# Fitting a nanobody to a bacterial DUF2007 protein

The target is a bacterial DUF2007 domain-containing protein, or possibly one domain of it: MKNHTLVLCESKIIISGLSLLLKENGFTPIVKSGTIPGYDLTLDMDELYVDNEDLESSKKYVEVYKQQIEKKD

The starting binder is a 122-residue nanobody: QVQLQESGGGLVQPGGSLRLSCSASGSTISSYVMGWYRQALGKQRELVANILVTGDTKYIDSVKGRFTISRDNAKNMVYLQMNSLKPEDTAVYFCNARDTSNPFARDDAQYWGQGTQVTVSS

Computed backbone of the complex, before any changes:
Amino acid sequence: MKNHTLVLCESKIIISGLSLLLKENGFTPIVKSGTIPGYDLTLDMDELYVDNEDLESSKKYVEVYKQQIEKKD
Amino acid sequence: QVQLQESGGGLVQPGGSLRLSCSASGSTISSYVMGWYRQALGKQRELVANILVTGDTKYIDSVKGRFTISRDNAKNMVYLQMNSLKPEDTAVYFCNARDTSNPFARDDAQYWGQGTQVTVSS
Repeated sequence: MKNHTLVLCESKIIISGLSLLLKENGFTPIVKSGTIPGYDLTLDMDELYVDNEDLESSKKYVEVYKQQIEKKD
Repeated sequence: QVQLQESGGGLVQPGGSLRLSCSASGSTISSYVMGWYRQALGKQRELVANILVTGDTKYIDSVKGRFTISRDNAKNMVYLQMNSLKPEDTAVYFCNARDTSNPFARDDAQYWGQGTQVTVSS
């Protein structure tokens, strides 16, 4: 079913934090592990998806979170 | 359903620059995650950079600050600007389109170009 948008691809720790933030604010993000093409599944990047209906309303939380992780880098 | 054709590869001196282009046909790329991968002789194909539908970009550490991925949805083109090239960047570079609209699918639909050779040598 083609209803989702991939909004962030990052480490497990970063994606886990964003997933929690979105859930706390009433969203239902989907997380997929090890899905980036490249034949080496040991890259350990996760992907976070939001439903297309939630894309615009979740955008502010995603952007704030990304700015926070850049400062703590 | 989408066909990809890379161009812009070649031989370049260390420190030089190249711009790779990926021309897509058969379908618009606006709904795909687009990426560049590379494969050096004797190595596995690796991600270099991707650009999400949202415009967000991700780079592997070894190319950060040197490479820039971009997309032009109106022209159905993806680019990789490669600056400060090093011998370690020598590889065949592949354009990739990935349909990520269904996270519940077992595998995403993916499409690959045939690749373009980049050789960085003094």

The site includes the target's strand residues H4 to E10, I30, K32, E47 and Y49, its N-terminal tail, loop residues such as P37 and M45, and E63 and K66 on a helix. The nanobody approaches mainly through CDR2 and CDR3. Numbering is sequential along each chain, with no antibody scheme applied.

Every structure and binding effect here is predicted, not measured. Each candidate mutates the nanobody and is compared with the parent sequence, meaning the best design so far.

## CDR2 and CDR3 along the target's N-terminal strand

Q: If we introduce L52F, should we expect the binder to improve?

A: No, expect a large decline. In CDR2, L52 rests against the target's L6, V7 and L8. With phenylalanine, no reliable complex is predicted. The ring is still hydrophobic, but may be too bulky to lie against this strand.

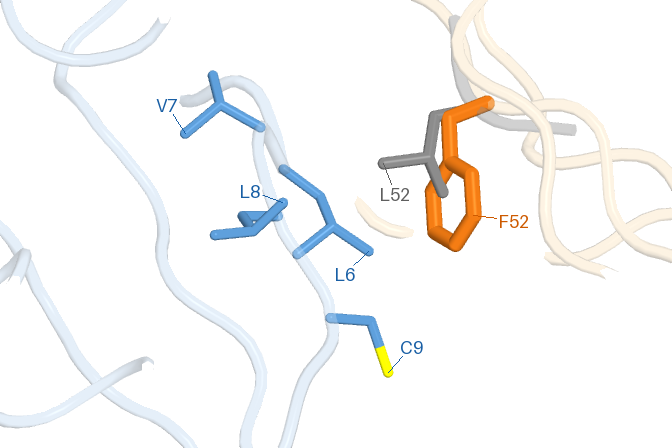
L52F beside target L6, V7, L8 and C9, with the old side chain gray, the new one orange and target residues blue. These views use one predicted model apiece and draw its polar contacts as dashes; some don't hold up in repeat predictions, and the text doesn't count them.

Q: How does P103I alter the interaction with the target?

A: The predicted interaction is diminished. P103, in CDR3, sits against the target's H4, I30 and Y49, while the isoleucine version has no trustworthy pose. Proline restricts the backbone, so it may shape the loop as well as supply a nonpolar surface.

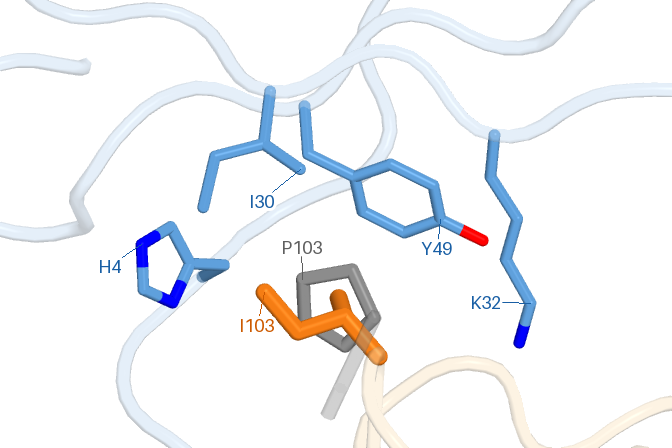
P103I with target H4, I30, K32 and Y49.

Q: How does S101E rate as a change to binding?

A: Harmful, most likely. In CDR3, S101 touches the target's K2 and forms backbone-to-backbone hydrogen bonds with N3 and H4. Glutamate still touches K2, but loses those bonds and forms no salt bridge. The binder's N102 also lets go of target M1, although T100 picks up target Y49. The longer side chain seems to disturb the backbone pairing.

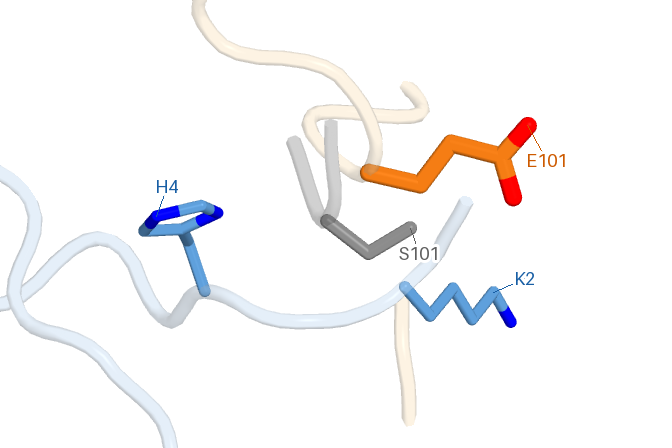
S101E with target K2 and H4.

Q: Does D56S improve or worsen binding?

A: Neither; it looks neutral in the prediction. D56, in CDR2, forms a salt bridge with the target's K66 but lies near the like-charged E63. Serine hydrogen-bonds to K66 instead, so losing an attraction and a repulsion together may even out. The starting design remains the parent sequence.

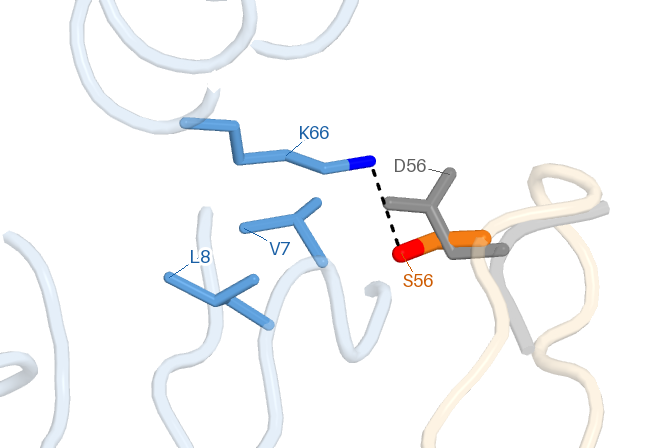
D56S with target V7, L8 and K66.

Q: Is the nanobody a worse binder after L52M?

A: Yes, it is predicted to bind far worse. Leucine's fit against target L6, V7 and L8 gives way to an uncertain pose. Methionine is slim and flexible, so bulk alone cannot explain this position. Leucine's particular shape probably matters.

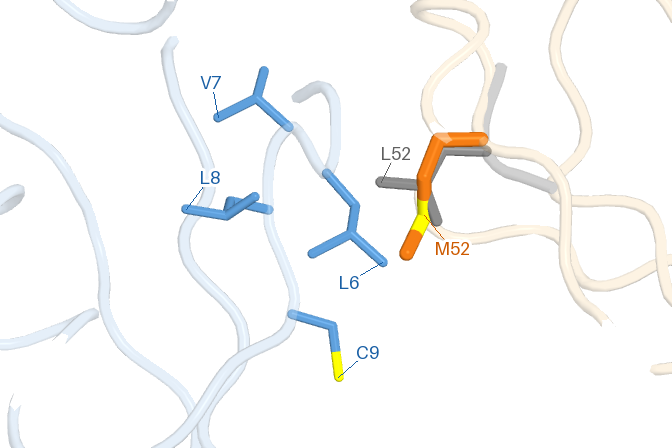
L52M with target L6, V7, L8 and C9.

Q: Should we expect S101Y to improve the binder?

A: No, expect a decline. Tyrosine yields no dependable complex to inspect. As with glutamate, a larger side chain may keep this stretch of CDR3 from pairing with the backbone of target N3 and H4.

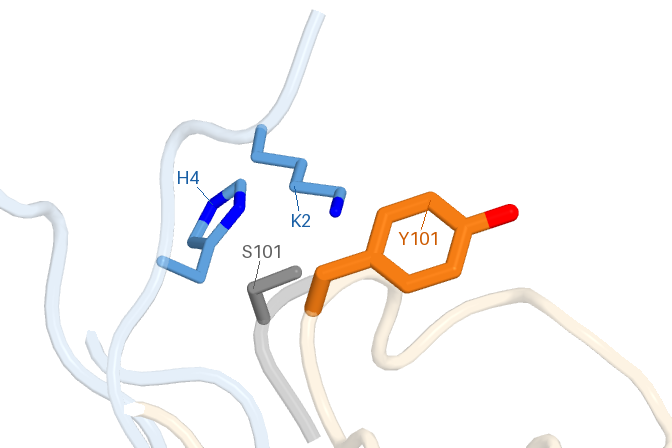
S101Y with target K2 and H4.

Q: What does K58M+T100A+S101D do to the interaction?

A: The modelled interaction is greatly diminished, with no convincing pose. In the parent sequence, CDR2's K58 forms a salt bridge with target E10 and touches M45, T100 leans on target L6, and S101 pairs with the target backbone. These mutations remove a positive charge, trim a packing side chain and add a negative charge, and their effects cannot be separated.

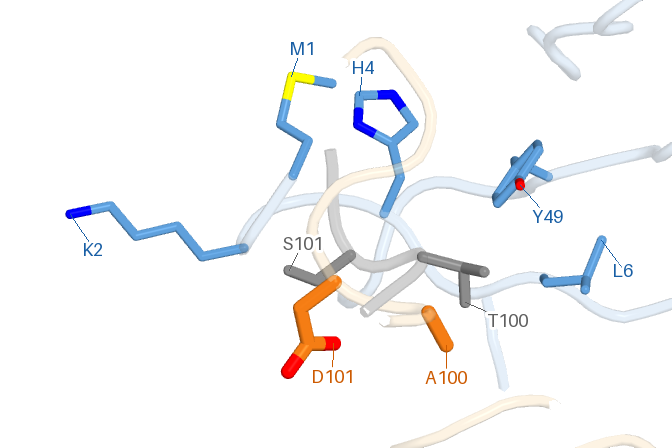
S101D+T100A with target M1, K2, H4, L6 and Y49.

Q: How should we rate P103L?

A: Very harmful, most likely. Like isoleucine, leucine leaves the binder without a reliable pose. Both are hydrophobic, which suggests that the patch formed by target H4, I30 and Y49 suits proline's compact ring or the bend it imposes.

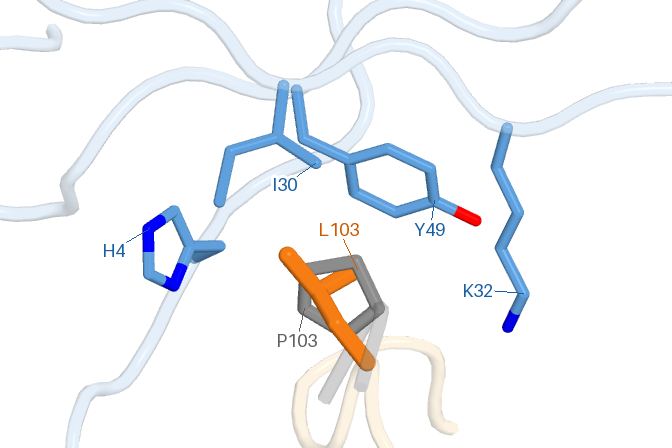
P103L with target H4, I30, K32 and Y49.

## CDR1 and the far end of CDR2

Q: Does T28S+D56N+K58Y improve or worsen binding?

A: It improves predicted binding, and this candidate becomes the parent sequence. N56 drops the charge near target E63, hydrogen-bonds to the backbone of V7, and both touches and hydrogen-bonds to K66. Asparagine's amide can donate a hydrogen bond where a charged aspartate cannot. Y58 trades the salt bridge with target E10 for a broad contact across C9, E10 and M45.

Elsewhere, the binder's L52 reaches target C9, L47 meets M45 and D107 meets P37, while hydrogen bonds to target M1 and K32 disappear. Position 28, in CDR1, makes no lasting contact before or after. The CDR2 changes offer a plausible explanation, but none of these mutations is tested alone.

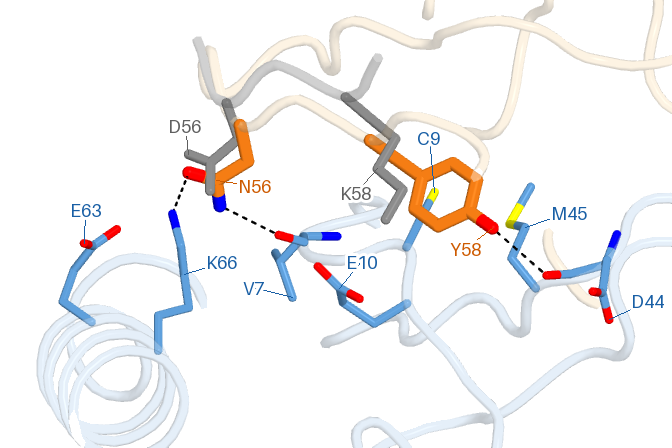
K58Y+D56N with target V7, C9, E10, D44, M45, E63 and K66.

Q: Does I29V make a worse binder than the parent sequence?

A: No, it is predicted to bind about the same. Neither side chain at this CDR1 position holds a steady contact with the target. The binder's T54 gains a contact with target V7, to no evident benefit, and the mutation is not kept.

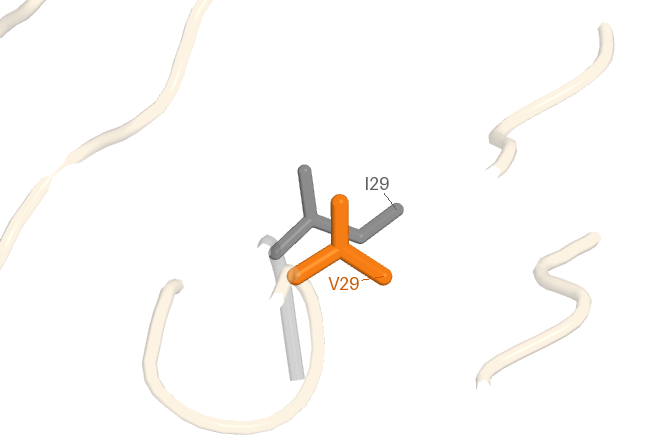
I29V, with no target residue close enough to be drawn.

## Along CDR3

Q: If we introduce N102L, should we expect an improvement?

A: No, expect a steep decline. N102 lies against the target's M1 and K2, and the leucine version cannot be placed with confidence. A polar residue may suit this charged chain end better, or asparagine may support the turn leading into P103.

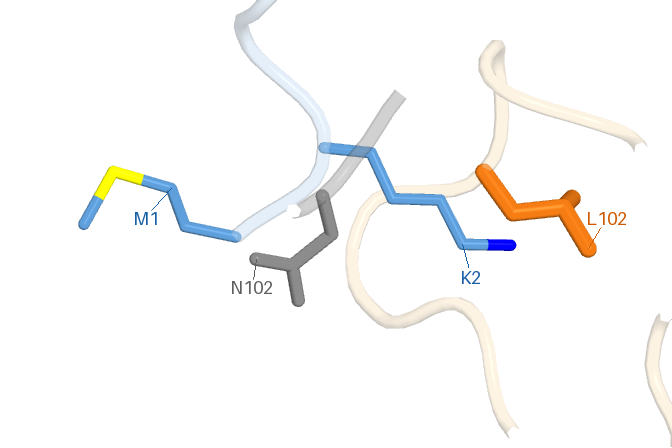
N102L laid onto the earlier design's pose, with target M1 and K2.

Q: How does T100W change the interaction?

A: The predicted interaction is sharply diminished. Threonine fits against target L6, right beside the backbone pairing at binder position 101. Tryptophan gives no credible pose, perhaps because its large ring system finds too little room.

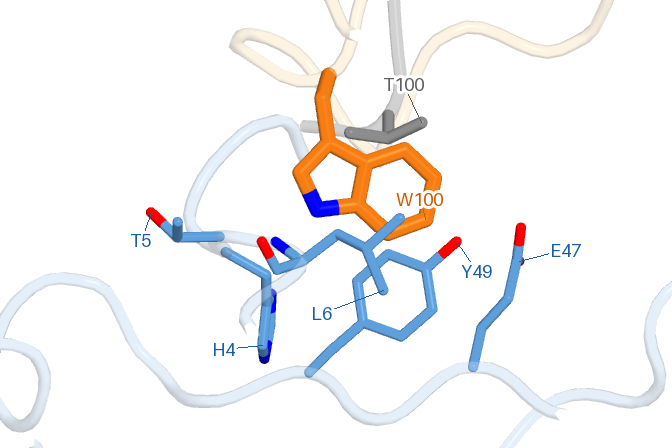
T100W laid onto the earlier design's pose, with target H4, T5, L6, E47 and Y49.

Q: How does D108E rate as a change to binding?

A: Beneficial, most likely, and it joins the parent sequence. D108 only grazes the target's Y49, whereas glutamate, with the same charge and an extra methylene, reaches P37. Meanwhile, the binder's D107 loses its contact with P37, and N56 its packing against target K66. These small exchanges do not clearly explain the gain.

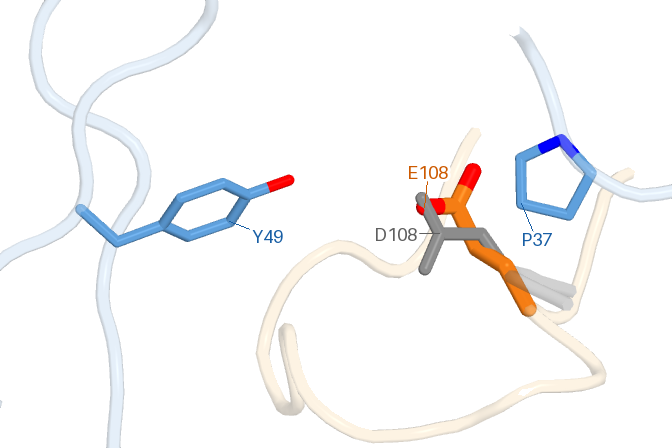
D108E with target P37 and Y49.

## Around target C9 and P37

Q: Does N50M improve or worsen binding?

A: It improves predicted binding and is carried forward. N50, in CDR2, merely brushes the target's C9 and M45, while methionine settles against C9. A longer, nonpolar side chain plausibly suits this sulfur-containing patch. The binder's Y37, R98 and Q110 also gain packing against target P37, though R45 loses target L41 and Q110 loses Y39.

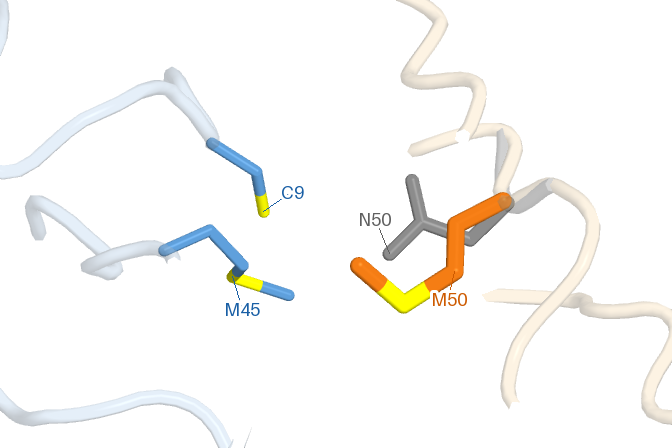
N50M with target C9 and M45.

Q: Is the nanobody a worse binder after N56M+R98T+Q110E?

A: Yes, it is predicted to bind much worse. M56 touches target L8 and K66 but cannot make asparagine's hydrogen bonds to V7 and K66. In CDR3, T98 gives up arginine's salt bridge with target E47, and both T98 and E110 only skim P37, where their predecessors make firm contact. L52 also slips off target L8. A few contacts appear elsewhere, including hydrogen bonds to target P37 and K32, but apparently do not compensate. The loss cannot be pinned on one mutation.

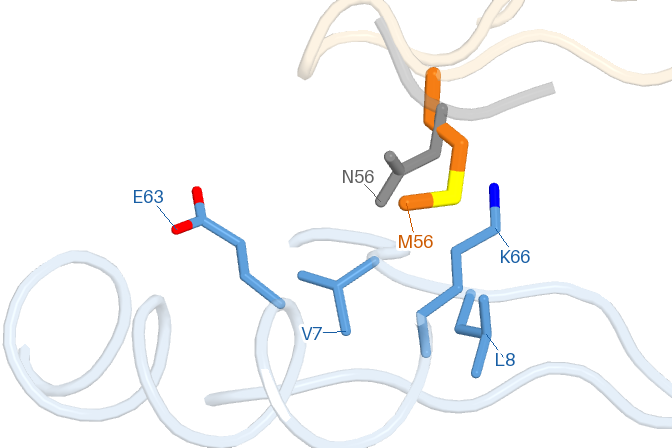
N56M with target V7, L8, E63 and K66.

Q: Should we expect L52I+T54I+S101F to improve the binder?

A: No, expect a large decline, with no well-defined complex. In the parent sequence, L52 covers target L6 through C9, T54 lightly touches T5 to V7, and S101 pairs with N3 and H4. Isoleucine moves leucine's branch closer to the backbone and removes threonine's hydroxyl, while phenylalanine adds bulk. The result agrees with earlier changes at 52 and 101, but isolates none of the three.

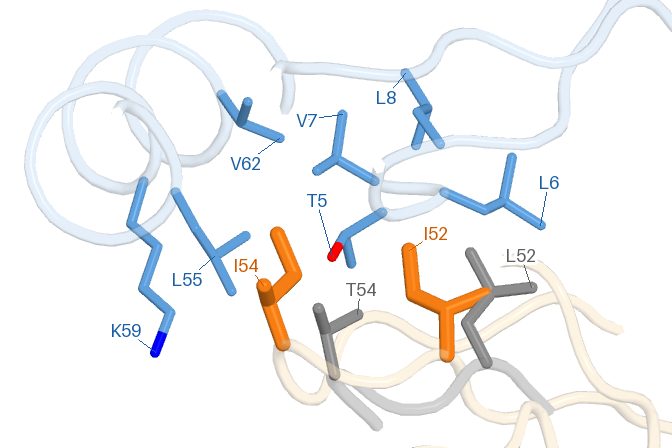
L52I+T54I with target T5, L6, V7, L8, L55, K59 and V62.

## What this target wants

The best design carries T28S+N50M+D56N+K58Y+D108E. It has a confidently modelled interface and is predicted to bind far better than the start.

Its sequence is: QVQLQESGGGLVQPGGSLRLSCSASGSSISSYVMGWYRQALGKQRELVAMILVTGNTYYIDSVKGRFTISRDNAKNMVYLQMNSLKPEDTAVYFCNARDTSNPFARDEAQYWGQGTQVTVSS

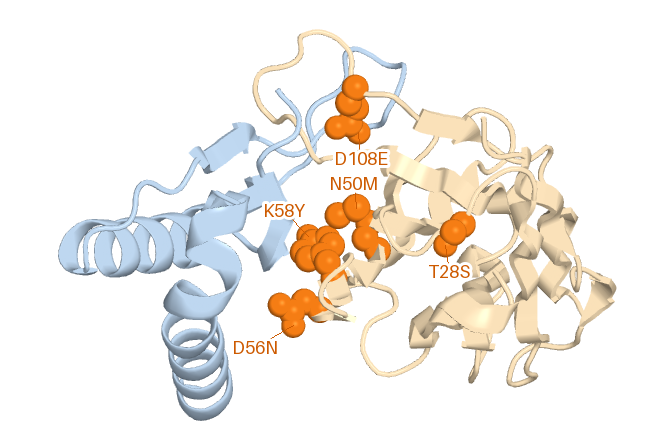
The whole final complex, with the target pale blue, the binder pale orange and side chains that differ from the start as orange spheres.

In CDR2, the predictions favor leucine at 52 against target L6 through C9, and methionine at 50 against C9. They also favor, as a combination, a neutral hydrogen-bonding asparagine at 56 for target V7 and K66 and a tyrosine at 58 across C9, E10 and M45.

In CDR3, they favor keeping the compact run of T100, S101, N102 and P103, which follows the target's N-terminal backbone and, with F104, covers H4 and I30. R98 and D99 supply salt bridges to target E47 and K2, while Y37, R98, Q110 and W112 gather around target P37. Glutamate is preferred to aspartate at 108, though it holds no steady contact in the final model.

The predictions argue against swapping L52 for another hydrophobic residue, enlarging T100 or S101, putting leucine at 102, replacing P103, or giving up the polar contacts of N56 and R98 together. Added hydrophobic surface looks useful beside target C9, but the snug stretch along its N-terminus appears to need small side chains and an undisturbed loop.